Student: The target is the SsgA family sporulation/cell division regulator from Kitasatospora: MSDDQPGASGHPAASPGPLSLDIHQLVGFCGQRRSLRAEFRFDPAAALVVTVTFVAPEGRIPWVMGRDLLDQGLSVLGGLGDVQIWPVGPEGARTARLQLNHRDGMALFELPLPPLVRWLAATYRRVPAGAELRDVDWDAWAAALRESPEVRSD

The starting antibody Fv, numbered sequentially along each chain, is: VH: QVQLVQSGAEVKKPGASVKVSCKASGYTFTDYHMHWVRQAPGQGLEWIGYIDPEDGDTYYNQKFKNRVTMTRDTSTSTAYMELSRLRSEDTAVYYCARLAVTLLFPIIRFDIWGQGTTLTVSS VL: DIQMTQSPSSLSASVGDRVTITCKASQSIIELGTDNLNWYQQKPGKAPKLLIYAASRLQSGVPSRFSGSGSGTDFTLTISPVQAEDFATYYCQQLYEHPATFGAGTKLELK

Predicted starting complex, target first:
């Protein structure tokens, strides 16, 4: 009998809304940069991942990445392979680099750390580390993976 | 419609200066670097430099470094190139060109060009 | 500076022909997995028009009779079949490093 246990479970923290950041893409031609926007979204039903949508005049490109990978990258190099993120600059750096690898090449971005750190912390207050599989919506998870450029065919 | 419209033809004497304008429309001016390229009569294309309209940062081909100044006015979506101490060799058509960047990969190219501004430098 | 060498400097063709223009960079122009080589078409009195970027990708609105190939240092623009409106001068360009440089051009003339 599942209801023999008295007491209410704790109330979950409110899920954070989307985070919109002004970021830069590092382009070739001797280190030129361009400005664009990145929108970070967290769905508690698919808590293992974060969807980052890169927004530029030529379009919107979603990219699904591991939440724990992104969190690790706030302090040290996180990730191998398709997604890598690390802080840059002197001690107490306020920026990170994000590298995405794809069969057609690689993309390199520079983004502000403080708002991302706060936003990720809010996602962990909503769904703590180690609790990500408790209430997984497998249809939402599958849909998030299909929105990644790595899932799309050209 | 995305387009770049340049100021009209100029005739100058050696030693003078010229300021060419390039007005952008149909897109967000500050999202794209603006490059300048010239073409002397019967010759190929020669890159002059660029400006980032967002912050005004510039880079000039060393051939022109001491004679060229690029500026912009974000309120009118207009880029400017000023070339000083003109010589007869500066006679050319001057083009502005927008630098497009593909989002996931830094694939860059000049996707939109102005119509050109003819500069004639003669004594 | 990266020198871009185009060949031939001019050629004559008839409508319907297959035409090949080559471009050689003095060093590799690959960065981040991408060849930084662009092709432009220019008609007399007009601005250049982008045809091909990243060596082989067709710009929107450009007919599929234009194609690009090659990698690293050696690149080719192919026009097949040549149409009446294709008689123009063609330029390759690198955007790998400052200063940006163009080939000297290849003039395609009606035979």
């Amino acid at each position: 009998m599942s209801d023999d246990q008295p007491g209410a479970s704790g109330h979950p923290a409110a899920s954070p809304g989307p985070l919109s950041l002004d970021i830069h893409q590092l382009v070739g031609f001797c280190g030129q940069r361009r400005s664009l926007r990145a929108e970070f979204r967290f769905d508690p039903a698919a808590a293992l991942v974060v969807t980052v949508t890169f927004v530029a005049p030529e379009g919107r490109i979603p990219w699904v990445m591991g939440r724990d990978l992104l969190d690790q990258g706030l302090s040290v190099l996180g990730g191998l392979g398709d997604v890598q993120i690390w802080p840059v600059g002197p001690e107490g750096a306020r920026t990170a680099r994000l590298q995405l690898n794809h069969r057609d090449g690689m993309a390199l971005f520079e983004l502000p750390l403080p708002p991302l750190v706060r936003w990720l912390a809010a996602t962990y207050r909503r769904v703590p580390a180690g609790a990500e599989l408790r209430d997984v919506d497998w249809d939402a998870w599958a849909a998030a993976l299909r929105e990644s450029p790595e899932v799309r065919s050209d | 419609q995305v387009q770049l419209v340049q100021s009209g033809a100029e005739v100058k004497k050696p030693g003078a200066s010229v300021k060419v304008s390039c007005k952008a429309s149909g897109y967000t001016f500050t999202d794209y670097h603006m490059h300048w390229v010239r073409q002397a009569p019967g010759q190929g294309l020669e890159w002059i430099g660029y400006i980032d309209p967002e912050d005004g940062d510039t880079y000039y081909n060393q051939k022109f470094k001491n004679r060229v100044t690029m500026t912009r006015d974000t309120s009118t979506s207009t880029a400017y190139m000023e070339l000083s101490r003109l010589r007869s060799e500066d006679t050319a058509v001057y083009y502005c060109a927008r630098l497009a960047v593909t989002l996931l990969f830094p694939i860059i190219r000049f996707d939109i060009w102005g119509q050109g501004t003819t500069l004639t430098v003669s004594s | 500076d990266i020198q871009m060498t185009q060949s031939p400097s001019s050629l004559s063709a008839s409508v319907g022909d297959r035409v090949t223009i080559t471009c050689k960079a003095s060093q590799s122009i690959i960065e981040l997995g991408t060849d930084n080589l662009n092709w432009y078409q220019q008609k007399p009195g007009k601005a250049p028009k982008l045809l091909i970027y990243a060596a082989s990708r067709l710009q929107s609105g450009v007919p599929s009779r234009f194609s690009g190939s090659g990698s690293g240092t050696d690149f080719t623009l192919t026009i097949s079949p040549v149409q009446a409106e294709d008689f123009a001068t063609y330029y390759c360009q690198q955007l790998y490093e400052h200063p940006a440089t163009f080939g000297a051009g290849t003039k395609l003339e009606l035979k």

Tutor: All structures and binding outcomes here are computed, and none has been checked by experiment.

Student: Evaluate the effect of heavy-chain Y32L+L104S, in CDR-H1 and CDR-H3, on affinity.

Tutor: The start has no reliable pose, so the old contacts are unknown. Predicted affinity decreases. The variant cannot be placed either, leaving the loss unexplained, and the start remains the working design.

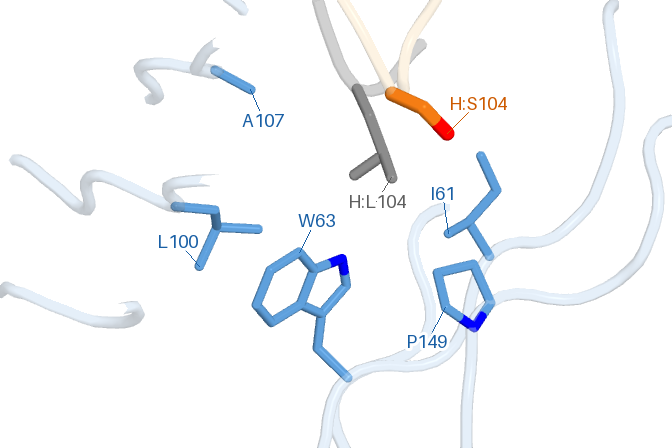
Heavy-chain L104S, with the old side chain gray, the new one orange, and target residues including I61 and W63 blue. Here and below, any dashes link polar atoms that lie close in one sampled model; the description keeps to bonds found in a majority of the models.

Student: Does heavy-chain H33S+L103M with light-chain E31M+L32V hurt binding?

Tutor: Yes, it hurts predicted binding. These mutations span CDR-H1, CDR-H3 and CDR-L1, but neither design docks clearly enough to show why.

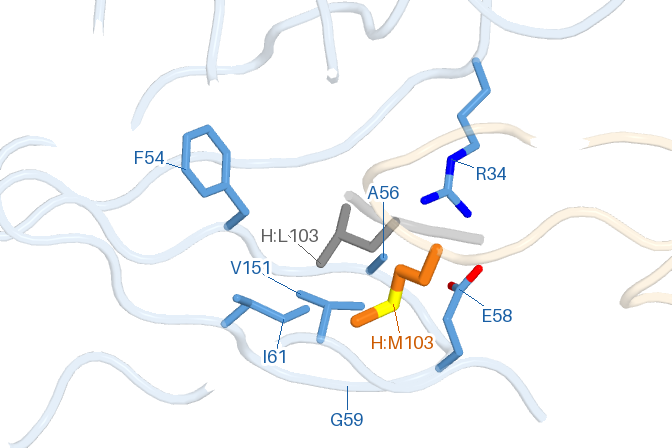
Heavy-chain L103M with target F54, E58 and I61.

Student: Explain briefly how heavy-chain A100S+P106F, in CDR-H3, changes binding.

Tutor: It erodes modelled binding, again with no trustworthy contacts to interpret. The start stays.

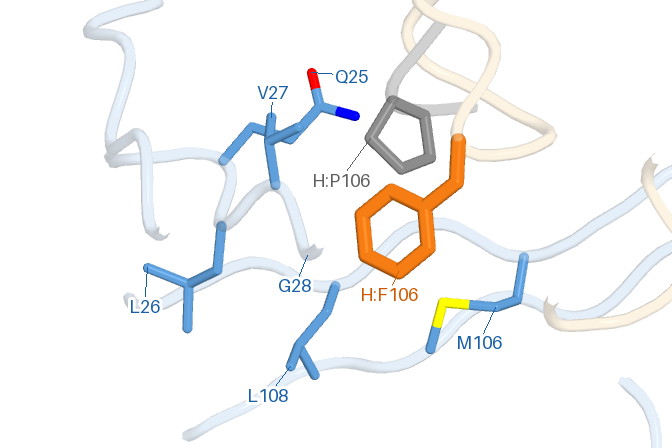
Heavy-chain P106F with target V27, M106 and L108.

Student: Claim: light-chain E31Y, in CDR-L1, binds about as well as the working design. True or false?

Tutor: False; the variant is predicted to bind better and becomes the working design. It has a credible pose, with the tyrosine against target V27 and G28. An aromatic ring probably suits this uncharged loop better than glutamate, whose charge is costly to bury.

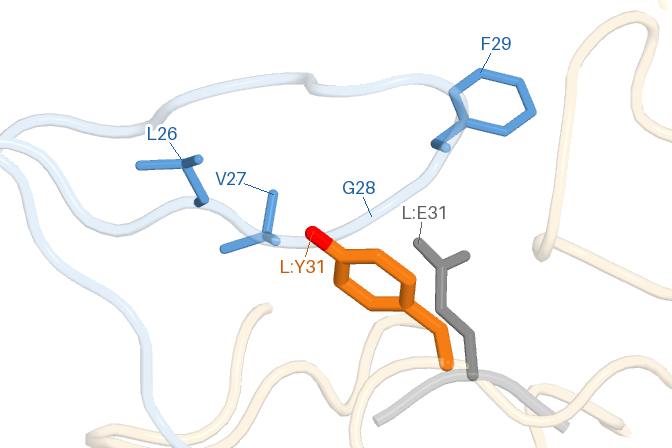
Light-chain E31Y with target V27, G28 and F29.

Student: Evaluate heavy-chain L104T with light-chain A100E.

Tutor: The leucine lies against target F54, I61, W63 and F109, its backbone hydrogen-bonded to Q25; the CDR-L3 alanine touches target F29. Predicted affinity decreases, so both mutations are dropped. Threonine keeps only target I61, and glutamate just grazes target Q32. Both put polar groups at hydrophobic contacts, so either could be responsible.

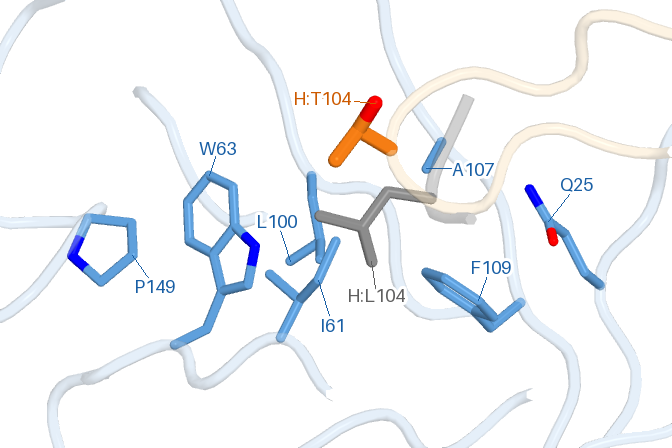
Heavy-chain L104T with target I61, W63 and F109.

Student: Does heavy-chain T102I+L103I with light-chain Y96V+P99L hurt binding?

Tutor: Heavy-chain T102 makes only glancing contact, while L103 rests on target F54, A56 and E58 through I61. Light-chain Y96 shares a backbone hydrogen bond with target F29; light-chain P99 has no lasting partner. Yes, predicted binding suffers greatly, and the step is discarded. No dependable pose remains. Branching near the backbone or losing proline might reshape the loops, but no single cause stands out.

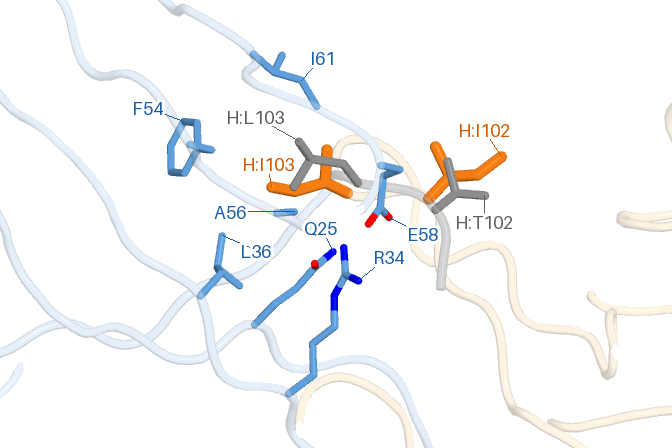
Heavy-chain T102I+L103I with target Q25, F54 and E58.

Student: How does heavy-chain H33W+F105I change binding?

Tutor: The histidine hydrogen-bonds to target Q32, and the phenylalanine covers target H102, G105 and M106. The pair boosts predicted binding and is kept. Tryptophan leans on target Q32, isoleucine retains target H102 and a backbone bond to Q25, and heavy-chain T102 gains its own backbone bond to that glutamine. CDR-H3 may sit better, though neither mutation is tested alone.

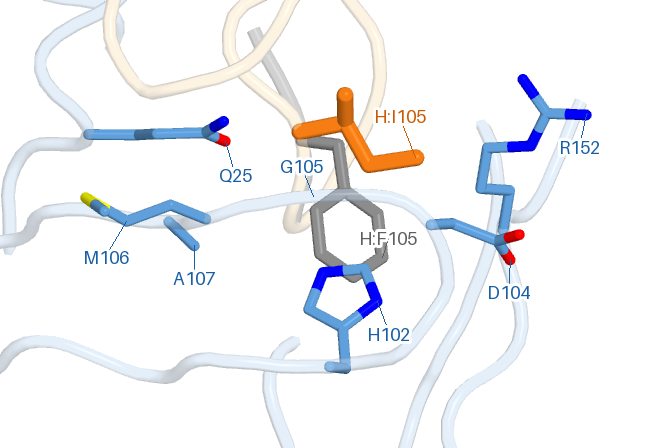
Heavy-chain F105I with target Q25, H102 and M106.

Student: Claim: heavy-chain V101T+T102I+P106F with light-chain Y31E leaves binding about equal. True or false?

Tutor: In that order, the old residues meet target R34, Q25, V27, and the V27–G28 pair. False; predicted binding is far worse, and the working design stands. The pose becomes uncertain. Undoing the helpful light-chain tyrosine probably contributes, though the other mutations may too.

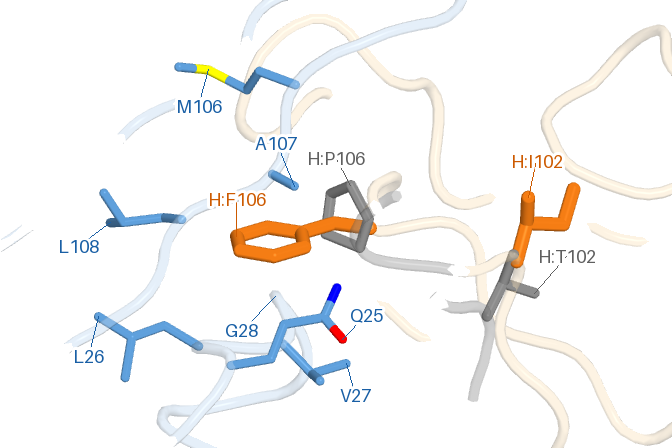
Heavy-chain T102I+P106F with target Q25, V27 and M106.

Student: Evaluate heavy-chain Y50V+T102Y+L104Y with light-chain Y53K.

Tutor: Heavy-chain Y50, in CDR-H2, touches target F29, the threonine bonds to target Q25, and the leucine nestles among target F54, I61, W63, A107 and F109. The light-chain framework tyrosine only brushes target D154. Predicted affinity decreases, so nothing carries forward. Valine and lysine make no stable contact. Heavy-chain Y102 reaches target E58, while heavy-chain Y104 hydrogen-bonds to target W63 but gives up F54, A107 and F109. Lost hydrophobic packing, there and around target F29, may outweigh the gains.

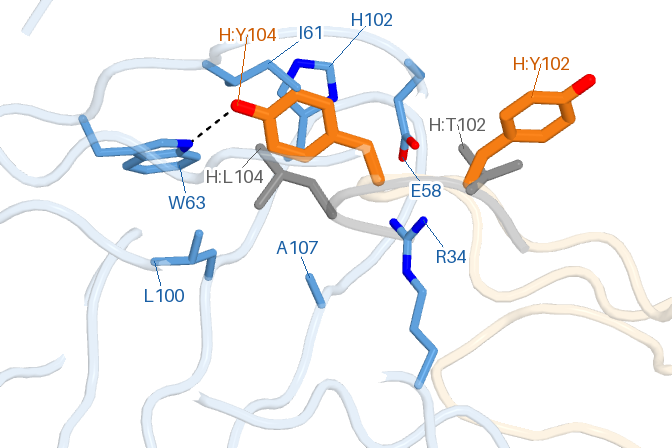
Heavy-chain T102Y+L104Y with target E58, I61 and W63.

Student: Does heavy-chain I105G hurt binding?

Tutor: The isoleucine touches target H102, with a backbone bond to Q25. No, the mutation helps predicted binding and joins the working design. Glycine forms a backbone-to-backbone hydrogen bond with target M106, plausibly because it allows a closer approach and a wider range of backbone angles. CDR-H1 also gains contacts with target V27, R33 and P57.

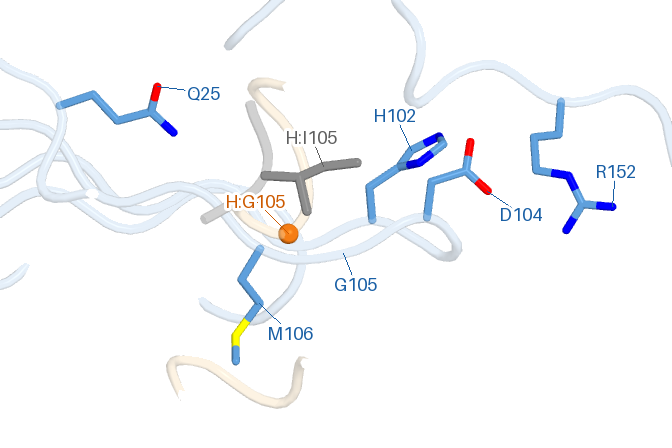
Heavy-chain I105G with target Q25, H102 and M106.

Student: Explain how heavy-chain W33H+H35Y+Y50N with light-chain E97F changes binding.

Tutor: The tryptophan spans target V27 and Q32 through R34. Heavy-chain H35 and Y50 both press on target F29, which the CDR-L3 glutamate hardly reaches. This step boosts predicted binding and is kept. The restored heavy-chain H33 hydrogen-bonds to the backbone of target R33, and heavy-chain D52 gains a bond to target S35. Heavy-chain Y35 and N50 lose steady contact, while light-chain F97 settles against target F29. That aromatic pairing may compensate, but the credit belongs to the set.

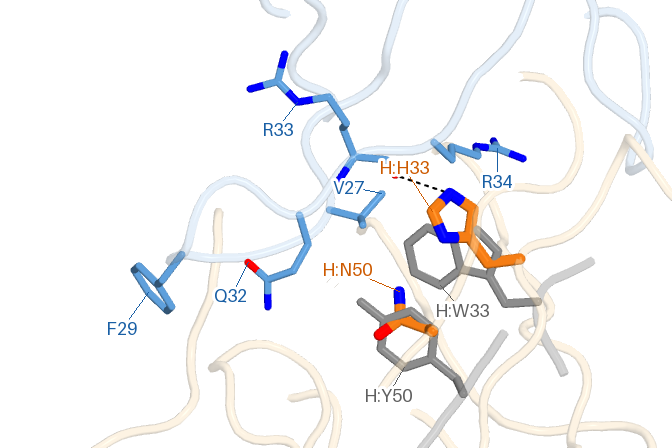
Heavy-chain W33H+Y50N with target F29, Q32 and R33.

Student: Claim: heavy-chain V101T+T102D+I108T with light-chain F97S binds about as well as the working design. True or false?

Tutor: The valine rests on target R34 and the phenylalanine on target F29; the threonine and isoleucine skim target E58 and V27, respectively. False; the variant is predicted to bind worse and is set aside. The new threonines touch target R34 and V27, and serine meets target C30 instead of F29. Losing the aromatic pairing may matter, as may placing aspartate near the like-charged target E58.

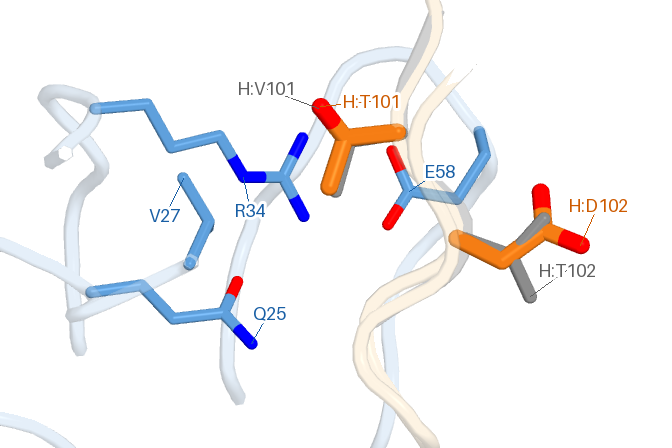
Heavy-chain V101T+T102D with target R34 and E58.

Student: Evaluate the effect of heavy-chain L104G on affinity.

Tutor: This leucine now lies against target H102, D104 and G105. Predicted affinity decreases, so leucine stays. Glycine only skims target D104 through M106, suggesting that this position needs side-chain packing more than flexibility.

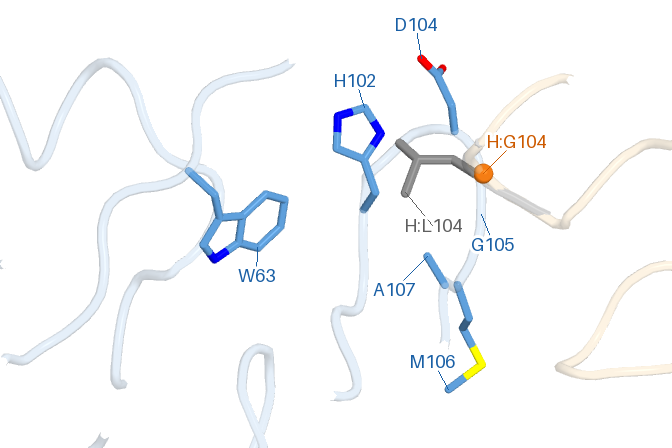
Heavy-chain L104G with target H102, D104 and G105.

Student: Does heavy-chain G105E with light-chain Y31E+L32Y+N36L hurt binding?

Tutor: The glycine bonds to target M106, the tyrosine covers target L26 through F29, and the leucine touches target M106 and A107; the asparagine has no regular partner. Yes, it badly hurts predicted binding and is dropped. The pose shifts: heavy-chain E105 bonds to target Q25 instead, and light-chain E31 scarcely reaches target G28. Light-chain Y32 keeps only target M106, and light-chain L36 stays unengaged. Losing both the aromatic cover and the backbone pairing is a plausible cause.

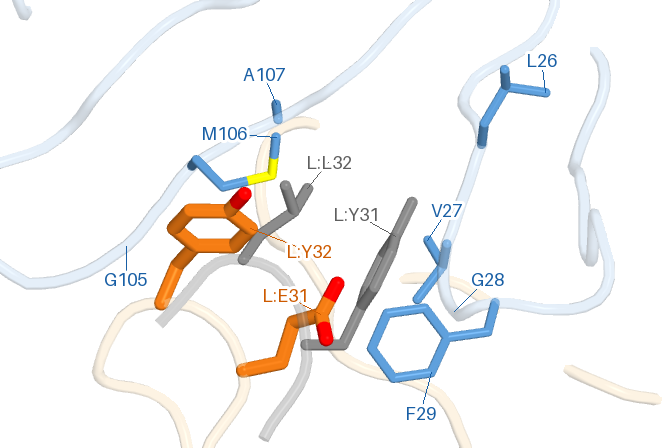
Light-chain Y31E+L32Y with target V27, G28 and M106.

Student: Which design ranks best overall?

Tutor: The one carrying heavy-chain H35Y+Y50N+F105G and light-chain E31Y+E97F. It has a confidently modelled interface and is predicted to bind far better than the start: VH: QVQLVQSGAEVKKPGASVKVSCKASGYTFTDYHMYWVRQAPGQGLEWIGNIDPEDGDTYYNQKFKNRVTMTRDTSTSTAYMELSRLRSEDTAVYYCARLAVTLLGPIIRFDIWGQGTTLTVSS VL: DIQMTQSPSSLSASVGDRVTITCKASQSIIYLGTDNLNWYQQKPGKAPKLLIYAASRLQSGVPSRFSGSGSGTDFTLTISPVQAEDFATYYCQQLYFHPATFGAGTKLELK

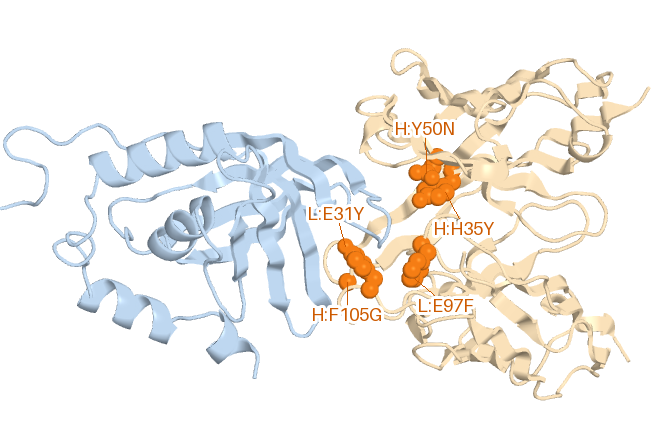
The final complex, with the target pale blue, the binder pale orange, and side chains that differ from the start as orange spheres.

Student: What does this target want from a binder?

Tutor: The predictions favor aromatic residues along target L26 through F29: light-chain Y31 most clearly, alongside Y96 and F97. In heavy-chain CDR-H3, they favor leucine at 103 against target F54, A107 and F109, leucine at 104 against target H102, and glycine at 105 for backbone pairing with target M106. Polar heavy-chain H33 and D52 supply hydrogen bonds to target R33 and S35.

Single mutations argue against glutamate at light-chain 31 and glycine at heavy-chain 104. Less certainly, combined steps disfavor serine, threonine or tyrosine at heavy-chain 104, replacing heavy-chain L103 or P106, and removing the light-chain rings around target F29.